Side-chain changes in a nanobody against a Clostridium GNAT family acetyltransferase

A protein surface that mixes charged, polar and nonpolar groups poses a problem of balance. A binder has to cover the nonpolar parts closely while offering new partners to the polar groups it takes out of water. Here the surface belongs to a GNAT family acetyltransferase from Clostridium, possibly a single domain of it, and the binder is a nanobody.

Target sequence: MSQYHLKILNRMNLSDYSKIYDYMGLVNTEDKFIVDLSYSSLENTGIIYHMLKNDNFNVCCKGGNQNEGLCITASRNKAN

Starting nanobody: QVQLQESGGGSVQAGGSLRLSCVASGSISDIEITDWYRQAPGKQRELVAGIFINGFTHYGDFVKGRFTISRDNAKNTVYLQMDSLKPEDTAVYYCAANVEDENGEAKDYWGHGTQVTVSS

In silico complex, binder last:
């Protein structure tokens, strides 16, 4: 049972995409993937969300209010 | 507990417009993100658009500016305005709400879907 943390501070580059993809491959049904977006990187919220939902993650978000960063928390569905 | 009800689907000619509505009830203050998905027969479900509680929006690449998602908090309703419709947009459209449960885990609630059919 692990929590995998990634911080995105600015506009995403290819390395950031690769890290997200790698973490998505590591997360199992008992783990969480947490992405912290700084206020200046909030433009990346939609694309990260899209990547996660396209790979069937459950996703919620906290923050993103005026002058705040945003925390994306993702987990995998448990098998039926 | 969140319940979602879609409406506004129907049949339209290519180039036409439709406006889908998703009305939420129950524990609606817990909703972080509301999405529209679609699924055509024989295809995987795909994310069309979403709107975050902070107002940020996102769209699938295939939308190409043709659809607009919006929210009316007074009516607890999320809309999908679909313009310049193409036959490829034919699908069942689903509303989904993303909430955090008591264990801190994300959970999705789904509506029953509304059919959109676009004729050439």
């Amino acid at each position: 049972m692990s929590q995998y943390h990634l911080k995105i501070l600015n506009r995403m580059n290819l390395s950031d995409y690769s890290k997200i993809y790698d973490y998505m491959g590591l997360v199992n049904t008992e783990d969480k993937f947490i992405v912290d977006l700084s206020y200046s990187s909030l433009e990346n919220t939609g694309i990260i969300y899209h990547m996660l939902k396209n790979d069937n993650f459950n996703v919620c978000c906290k923050g993103g209010n005026q002058n705040e960063g945003l925390c994306i928390t993702a987990s995998r569905n448990k098998a039926n | 507990q969140v319940q979602l009800q879609e409406s506004g689907g129907g049949s339209v000619q290519a180039g036409g417009s439709l406006r889908l509505s998703c009305v939420a009830s129950g524990s609606i203050s817990d909703i972080e993100i509301t999405d529209w998905y679609r699924q055509a027969p024989g295809k995987q479900r795909e994310l069309v658009a979403g709107i975050f509680i902070n107002g940020f929006t996102h769209y699938g690449d295939f939308v190409k500016g043709r659809f607009t998602i919006s929210r009316d908090n007074a009516k607890n309703t999320v809309y999908l305005q679909m313009d310049s419709l193409k036959p490829e947009d034919t699908a069942v459209y689903y509303c989904a709400a993303n909430v955090e449960d008591e264990n801190g885990e994300a959970k999705d609630y789904w509506g029953h879907g509304t059919q959109v059919t676009v004729s050439s």

All structures and outcomes here are computed predictions, and binding has not been measured. Residues are numbered sequentially along each chain, without an antibody numbering scheme. Mutations are always in the binder, and each design is compared with the parent sequence, meaning the best one up to that point. The starting nanobody has no reliable placement on the target.

The first design, F56Y+N98L+V99F+G104L, is disfavored by the calculation. It adds a hydroxyl in CDR2 and makes CDR3 bulkier and more hydrophobic. Neither it nor the parent sequence has a dependable pose, so contacts cannot explain the result.

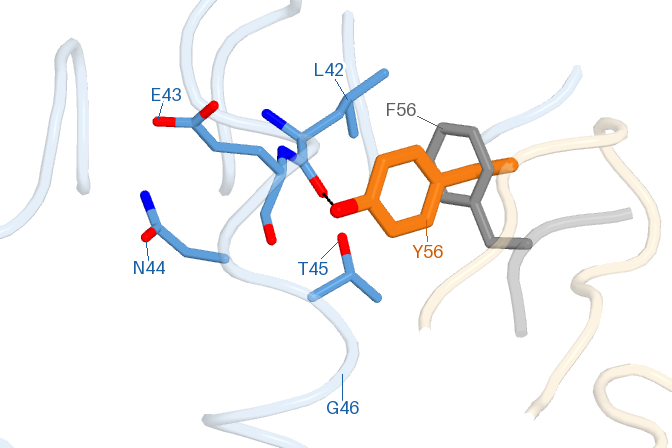
F56Y near target Leu42, Thr45 and Gly46, with the old side chain in gray, the new one in orange and target residues in blue. Each close-up shows one of several predicted models, with close polar atoms joined by dashes; the description keeps to bonds found in a majority of the models.

With D35F+H58T, predicted binding is reduced. A CDR1 carboxylate becomes an aromatic ring, and a CDR2 imidazole becomes a small hydroxyl-bearing side chain. The binder's position remains uncertain.

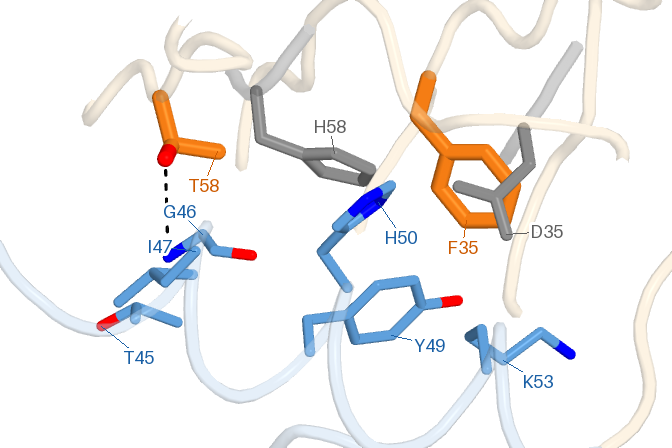
H58T and D35F with target Thr45, Tyr49, His50 and Lys53.

E32R+F52L+E100K+E105Q is expected to be a weaker binder. It shifts the loops sharply toward positive charge and removes a CDR2 ring, without producing a defined interface.

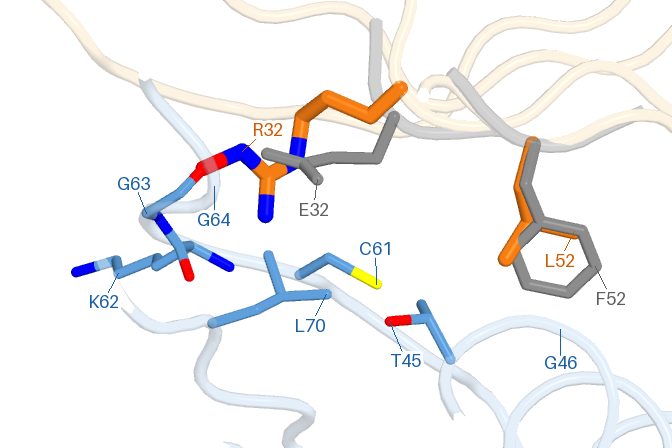
F52L and E32R with target Thr45, Cys61, Lys62 and Leu70, the old binder overlaid on the new pose.

The calculation disfavors the single mutation D35Y. This places a large phenol where CDR1 has a short acid, but the pose is too uncertain on both sides to show why that hurts.

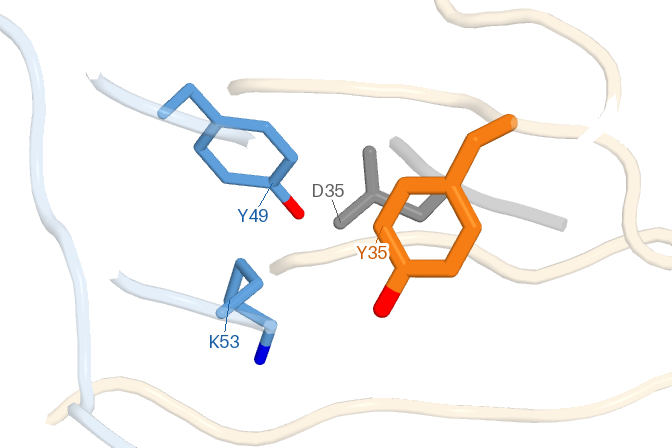
D35Y beside target Tyr49 and Lys53.

I33L+F56M reduces predicted binding. Both positions stay hydrophobic while changing shape, and there are still no trustworthy contacts to interpret.

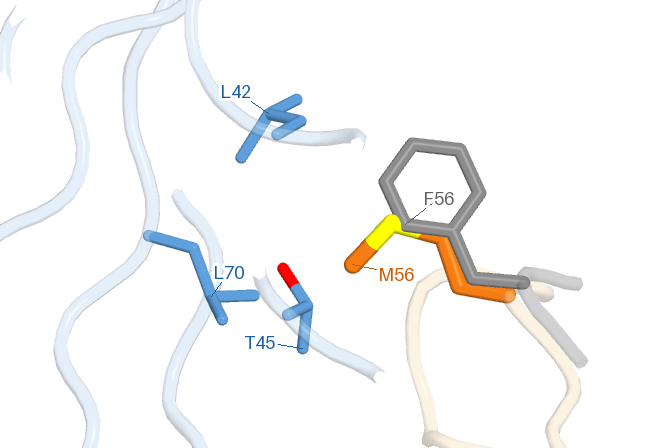
F56M with target Leu42, Thr45 and Leu70.

E105Y is favored by the calculation and becomes the parent sequence. The binder now has a defined pose, in which Tyr105 of CDR3 hydrogen bonds to the backbone of target Glu30 and lies against target Glu30, Lys32 and Ser75. Tyrosine offers a hydrogen bond donor and a broad flat face, which plausibly suit this spot better than a carboxylate next to an acidic target residue.

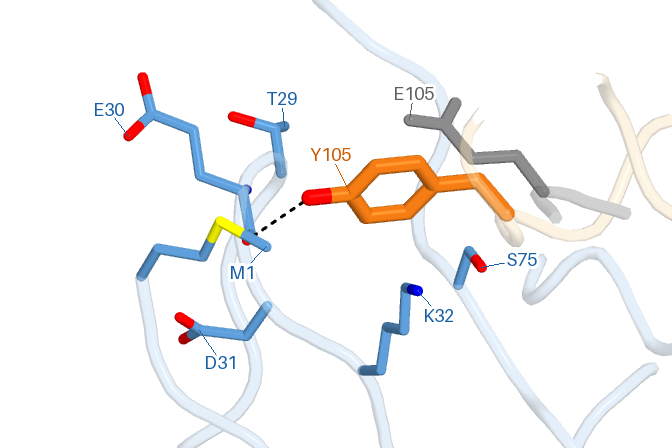
E105Y with target Glu30, Asp31, Lys32 and Ser75.

Predicted binding is greatly improved by E32D, which is carried forward. In CDR1, binder Glu32 touches target Cys61, hydrogen bonds to its backbone and forms a salt bridge with target Lys62. Aspartate, one methylene shorter, keeps the Cys61 contacts, gives up the salt bridge and adds contact with target Cys60. A closer fit against this strand may be worth more than the ion pair.

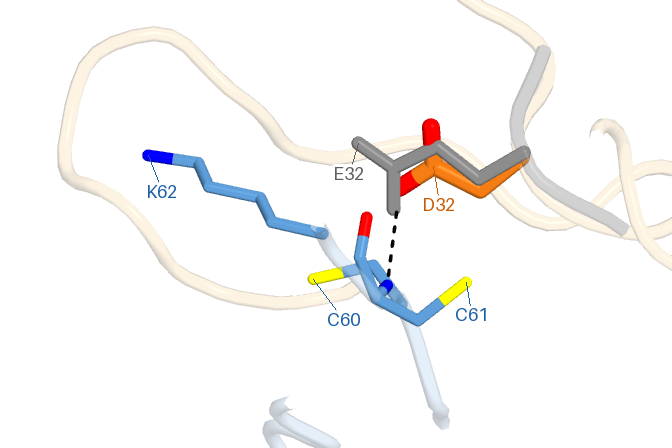
E32D against target Cys60, Cys61 and Lys62.

D35E+F56V+N103H+Y105I is strongly disfavored. In the parent sequence, binder Asp35 hydrogen bonds to target Tyr49, binder Phe56 covers target Thr45 and Gly46, and the backbone of binder Asn103 bonds to target Lys32. Changing these together with Tyr105 leaves no reliable pose, and the loss cannot be assigned to any one mutation.

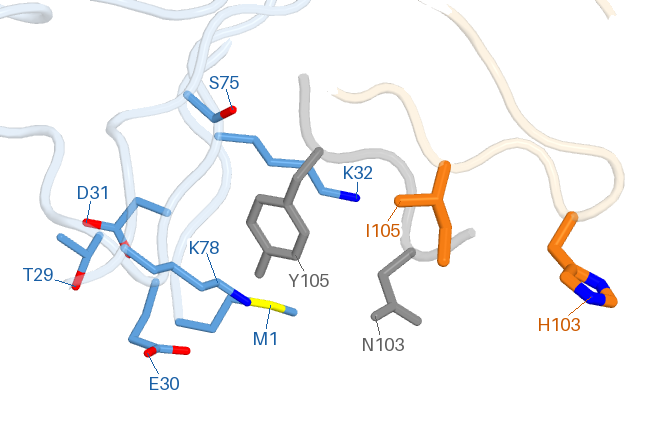
Y105I and N103H near target Glu30, Lys32 and Ser75, with the variant overlaid on the earlier pose.

F52G+V99L is expected to be a much weaker binder. Phe52 in CDR2 spans target Thr45 and Tyr49 on a helix and target Cys61 and Leu70 on strands, whereas binder Val99 only grazes target Cys60. The design loses its defined placement. Removing the bridging ring is the likelier cause, although it is not tested alone.

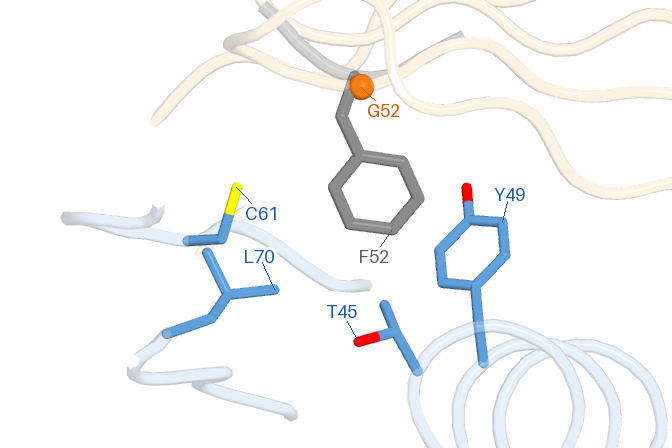
F52G among target Thr45, Tyr49, Cys61 and Leu70, with the variant overlaid on the earlier pose.

For F56V+Y105N, predicted binding is sharply reduced. Binder Val56 still reaches target Thr45 but no longer Gly46. Binder Asn105 lacks the tyrosine's bond to target Glu30 and only brushes target Lys32. The backbone of binder Ala106 also loses its hydrogen bonds to target Asn58 and Ser75, suggesting that replacing the two rings loosens neighboring parts of the interface.

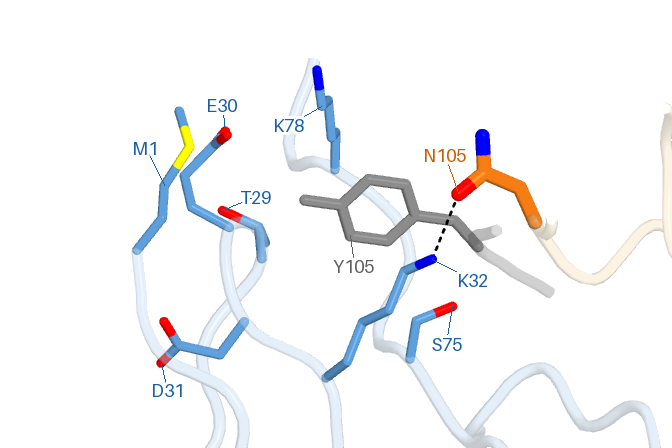
Y105N with target Glu30, Lys32 and Ser75.

The calculation strongly disfavors N98R. Asn98 in CDR3 hydrogen bonds to target Tyr49 and Lys53, and with arginine there the binder has no dependable position. A long cation probably crowds this site and sits poorly beside the target lysine.

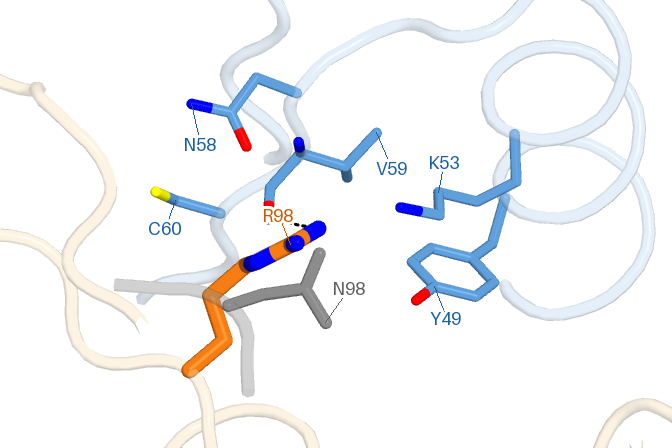
N98R near target Tyr49, Lys53 and Asn58.

V99L+A106P is expected to be a stronger binder, and both mutations join the parent sequence. Binder Leu99 remains marginal, just reaching target Val59 and Cys60. Binder Pro106 gives up alanine's backbone hydrogen bonds but extends its contact from target Asn58, Val59 and Cys60 to Thr73, Ala74 and Ser75. Elsewhere, the backbone of binder Gly104 gains a bond to target Lys32, and binder Asp108 loses a salt bridge with target Lys53. Proline's wider coverage and rigidity may outweigh the losses, though the two mutations are not separated.

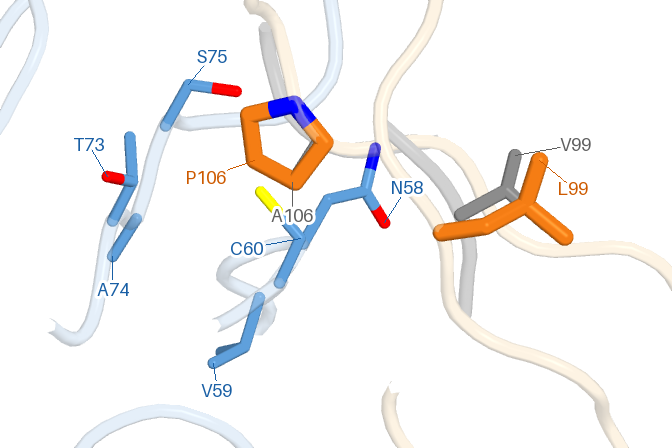
A106P and V99L with target Asn58 to Cys60 and Thr73 to Ser75.

D32V+N98V greatly reduces predicted binding. Valine side chains cannot reproduce the hydrogen bonds from binder Asp32 to the target Cys61 backbone or from binder Asn98 to target Tyr49 and Lys53. The pose becomes uncertain, perhaps through either loss or both.

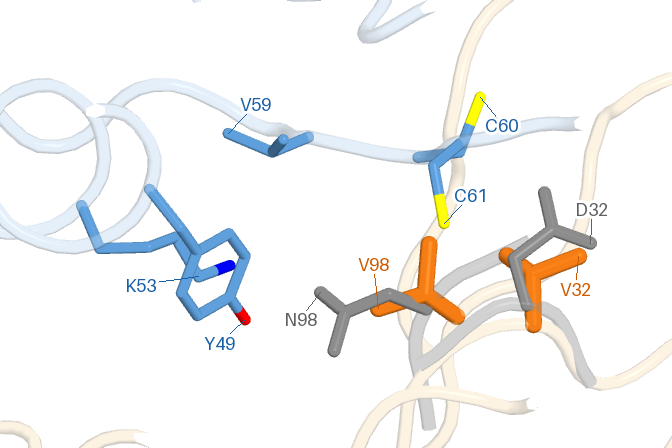
N98V and D32V with target Tyr49, Lys53, Cys60 and Cys61.

With N103Y, predicted binding is essentially unchanged, and the parent sequence keeps Asn103. Either residue bonds to target Lys32 through its own backbone, which probably explains why the side chain matters so little in this exchange.

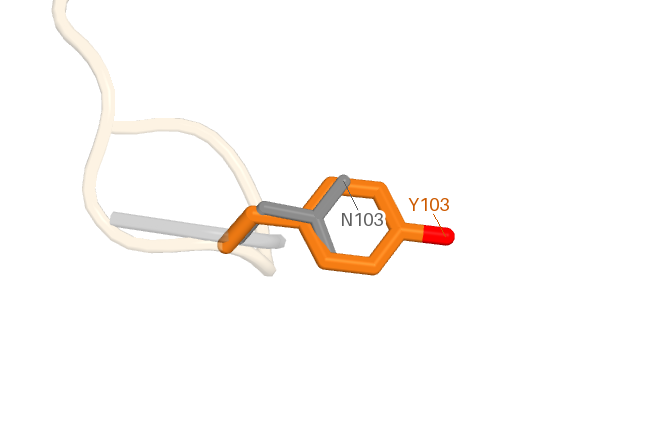
N103Y, with no target residue near enough to be drawn.

D32V+F56L+Y105R+P106I is heavily disfavored by the calculation. Binder Val32 touches target Cys61 and Lys62 without the backbone bond, and binder Leu56 moves to target Leu42. Binder Arg105 brings a positive charge close to target Lys78, while binder Ile106 misses target Thr73 and Ser75. Binder Ile33 also leaves target Val59 and Cys61, and binder Leu47 leaves target Tyr49. A new contact from binder Ile53 to target Gly64 and a salt bridge from binder Glu100 to target Lys32 apparently do not compensate.

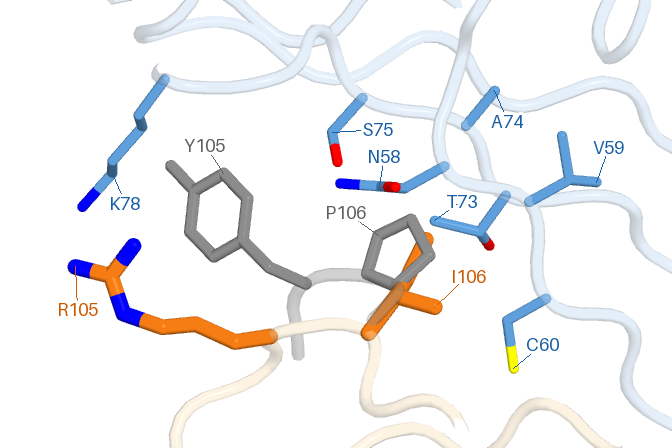
P106I and Y105R with target Asn58, Cys60, Ala74 and Lys78.

N54Y+H58N+K107V+D108T improves predicted binding, and all four mutations are kept. In CDR2, Tyr54 trades a hydrogen bond to the target Gly64 backbone for contact with both Gly64 and Leu70. Binder Asn58 retains histidine's hydrogen bond to target His50 but no longer touches target Tyr49. In CDR3, Val107 is as peripheral as the lysine it replaces, while Thr108 hydrogen bonds to target Lys53 and Asn58, which aspartate only skims. Binder Ile33 loses contact with target Val59. The added ring and the threonine bonds are plausible contributors, but neither is isolated.

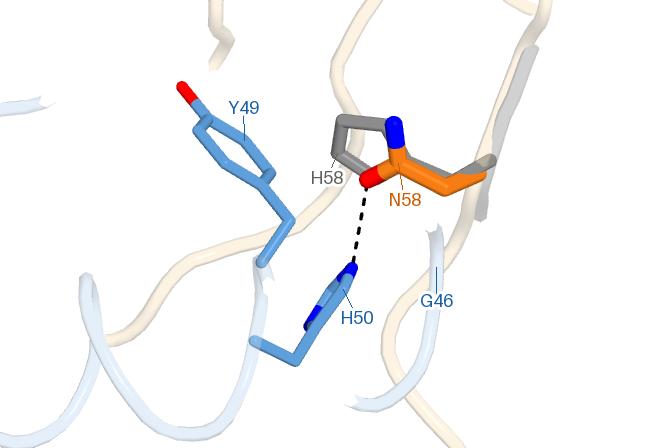
H58N with target Gly46, Tyr49 and His50.

A much weaker binder is expected from N98F. Phenylalanine cannot supply the hydrogen bonds to target Tyr49 and Lys53, and no reliable pose remains. Together with the arginine and valine designs, this suggests that position 98 needs to be both compact and polar.

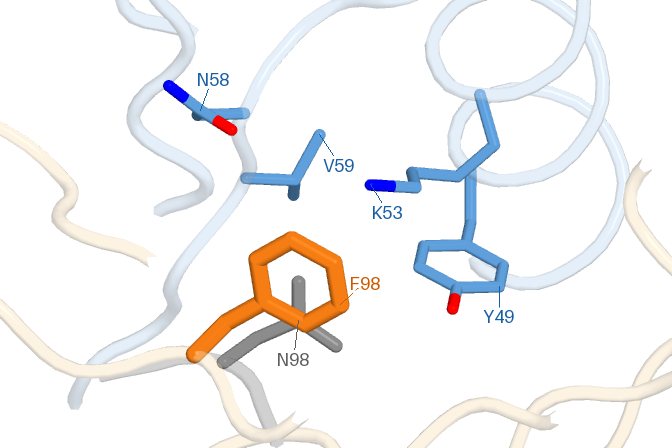
N98F near target Tyr49, Lys53, Asn58 and Val59.

P106R is strongly disfavored. Binder Pro106 rests across two target strands, and replacing it leaves the binder without a defined placement. A long, flexible, charged side chain is probably a poor match for a spot that accommodates alanine and proline.

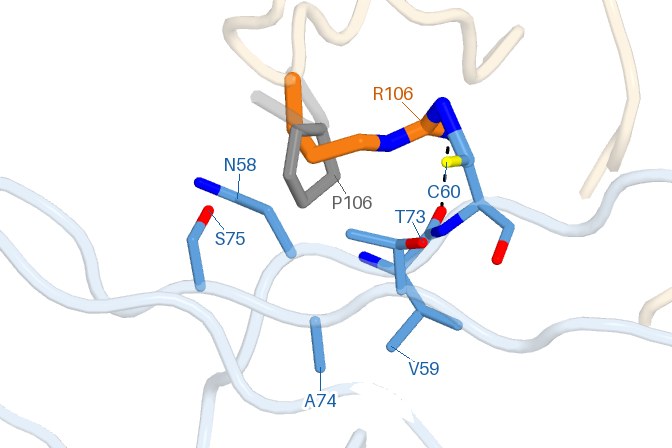
P106R with target Asn58 to Cys60 and Thr73 to Ser75.

The best design overall is E32D+N54Y+H58N+V99L+E105Y+A106P+K107V+D108T. Its modelled interface is confident, and it is expected to be a far stronger binder than the starting nanobody.

Final sequence: QVQLQESGGGSVQAGGSLRLSCVASGSISDIDITDWYRQAPGKQRELVAGIFIYGFTNYGDFVKGRFTISRDNAKNTVYLQMDSLKPEDTAVYYCAANLEDENGYPVTYWGHGTQVTVSS

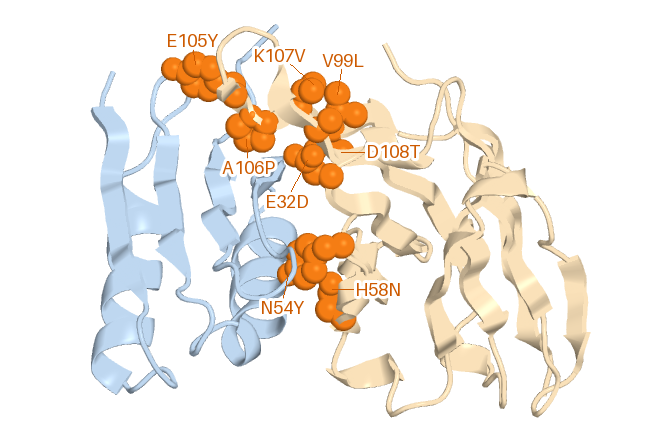
The final complex, with the target in pale blue, the binder in pale orange and side chains that differ from the start as orange spheres.

Against this target, the predictions favor short polar side chains at the hydrogen bonding positions. The clearest cases are binder Asp32, facing the target Cys61 backbone, and binder Asn98, facing target Tyr49 and Lys53. Binder Asp35, Asn58 and Thr108 extend this network along the target helix, though their individual value is less certain, and framework residues Tyr37 and Leu47 lean on the same helix.

The predictions also favor rings for covering the surface: binder Tyr105 beside target Glu30 and Lys32 and, on evidence from combined mutations, binder Phe52 between helix and strands, Phe56 on the helix, Tyr54 near target Leu70 and a compact Pro106 across the strands. Binder side chains 99, 103 and 107 make little contact. The calculation disfavors bulky residues at 98, arginine at 106, and designs that strip the aromatic rings from 52, 56 or 105. Salt bridges need not be preserved at all costs, since two favored designs each give one up.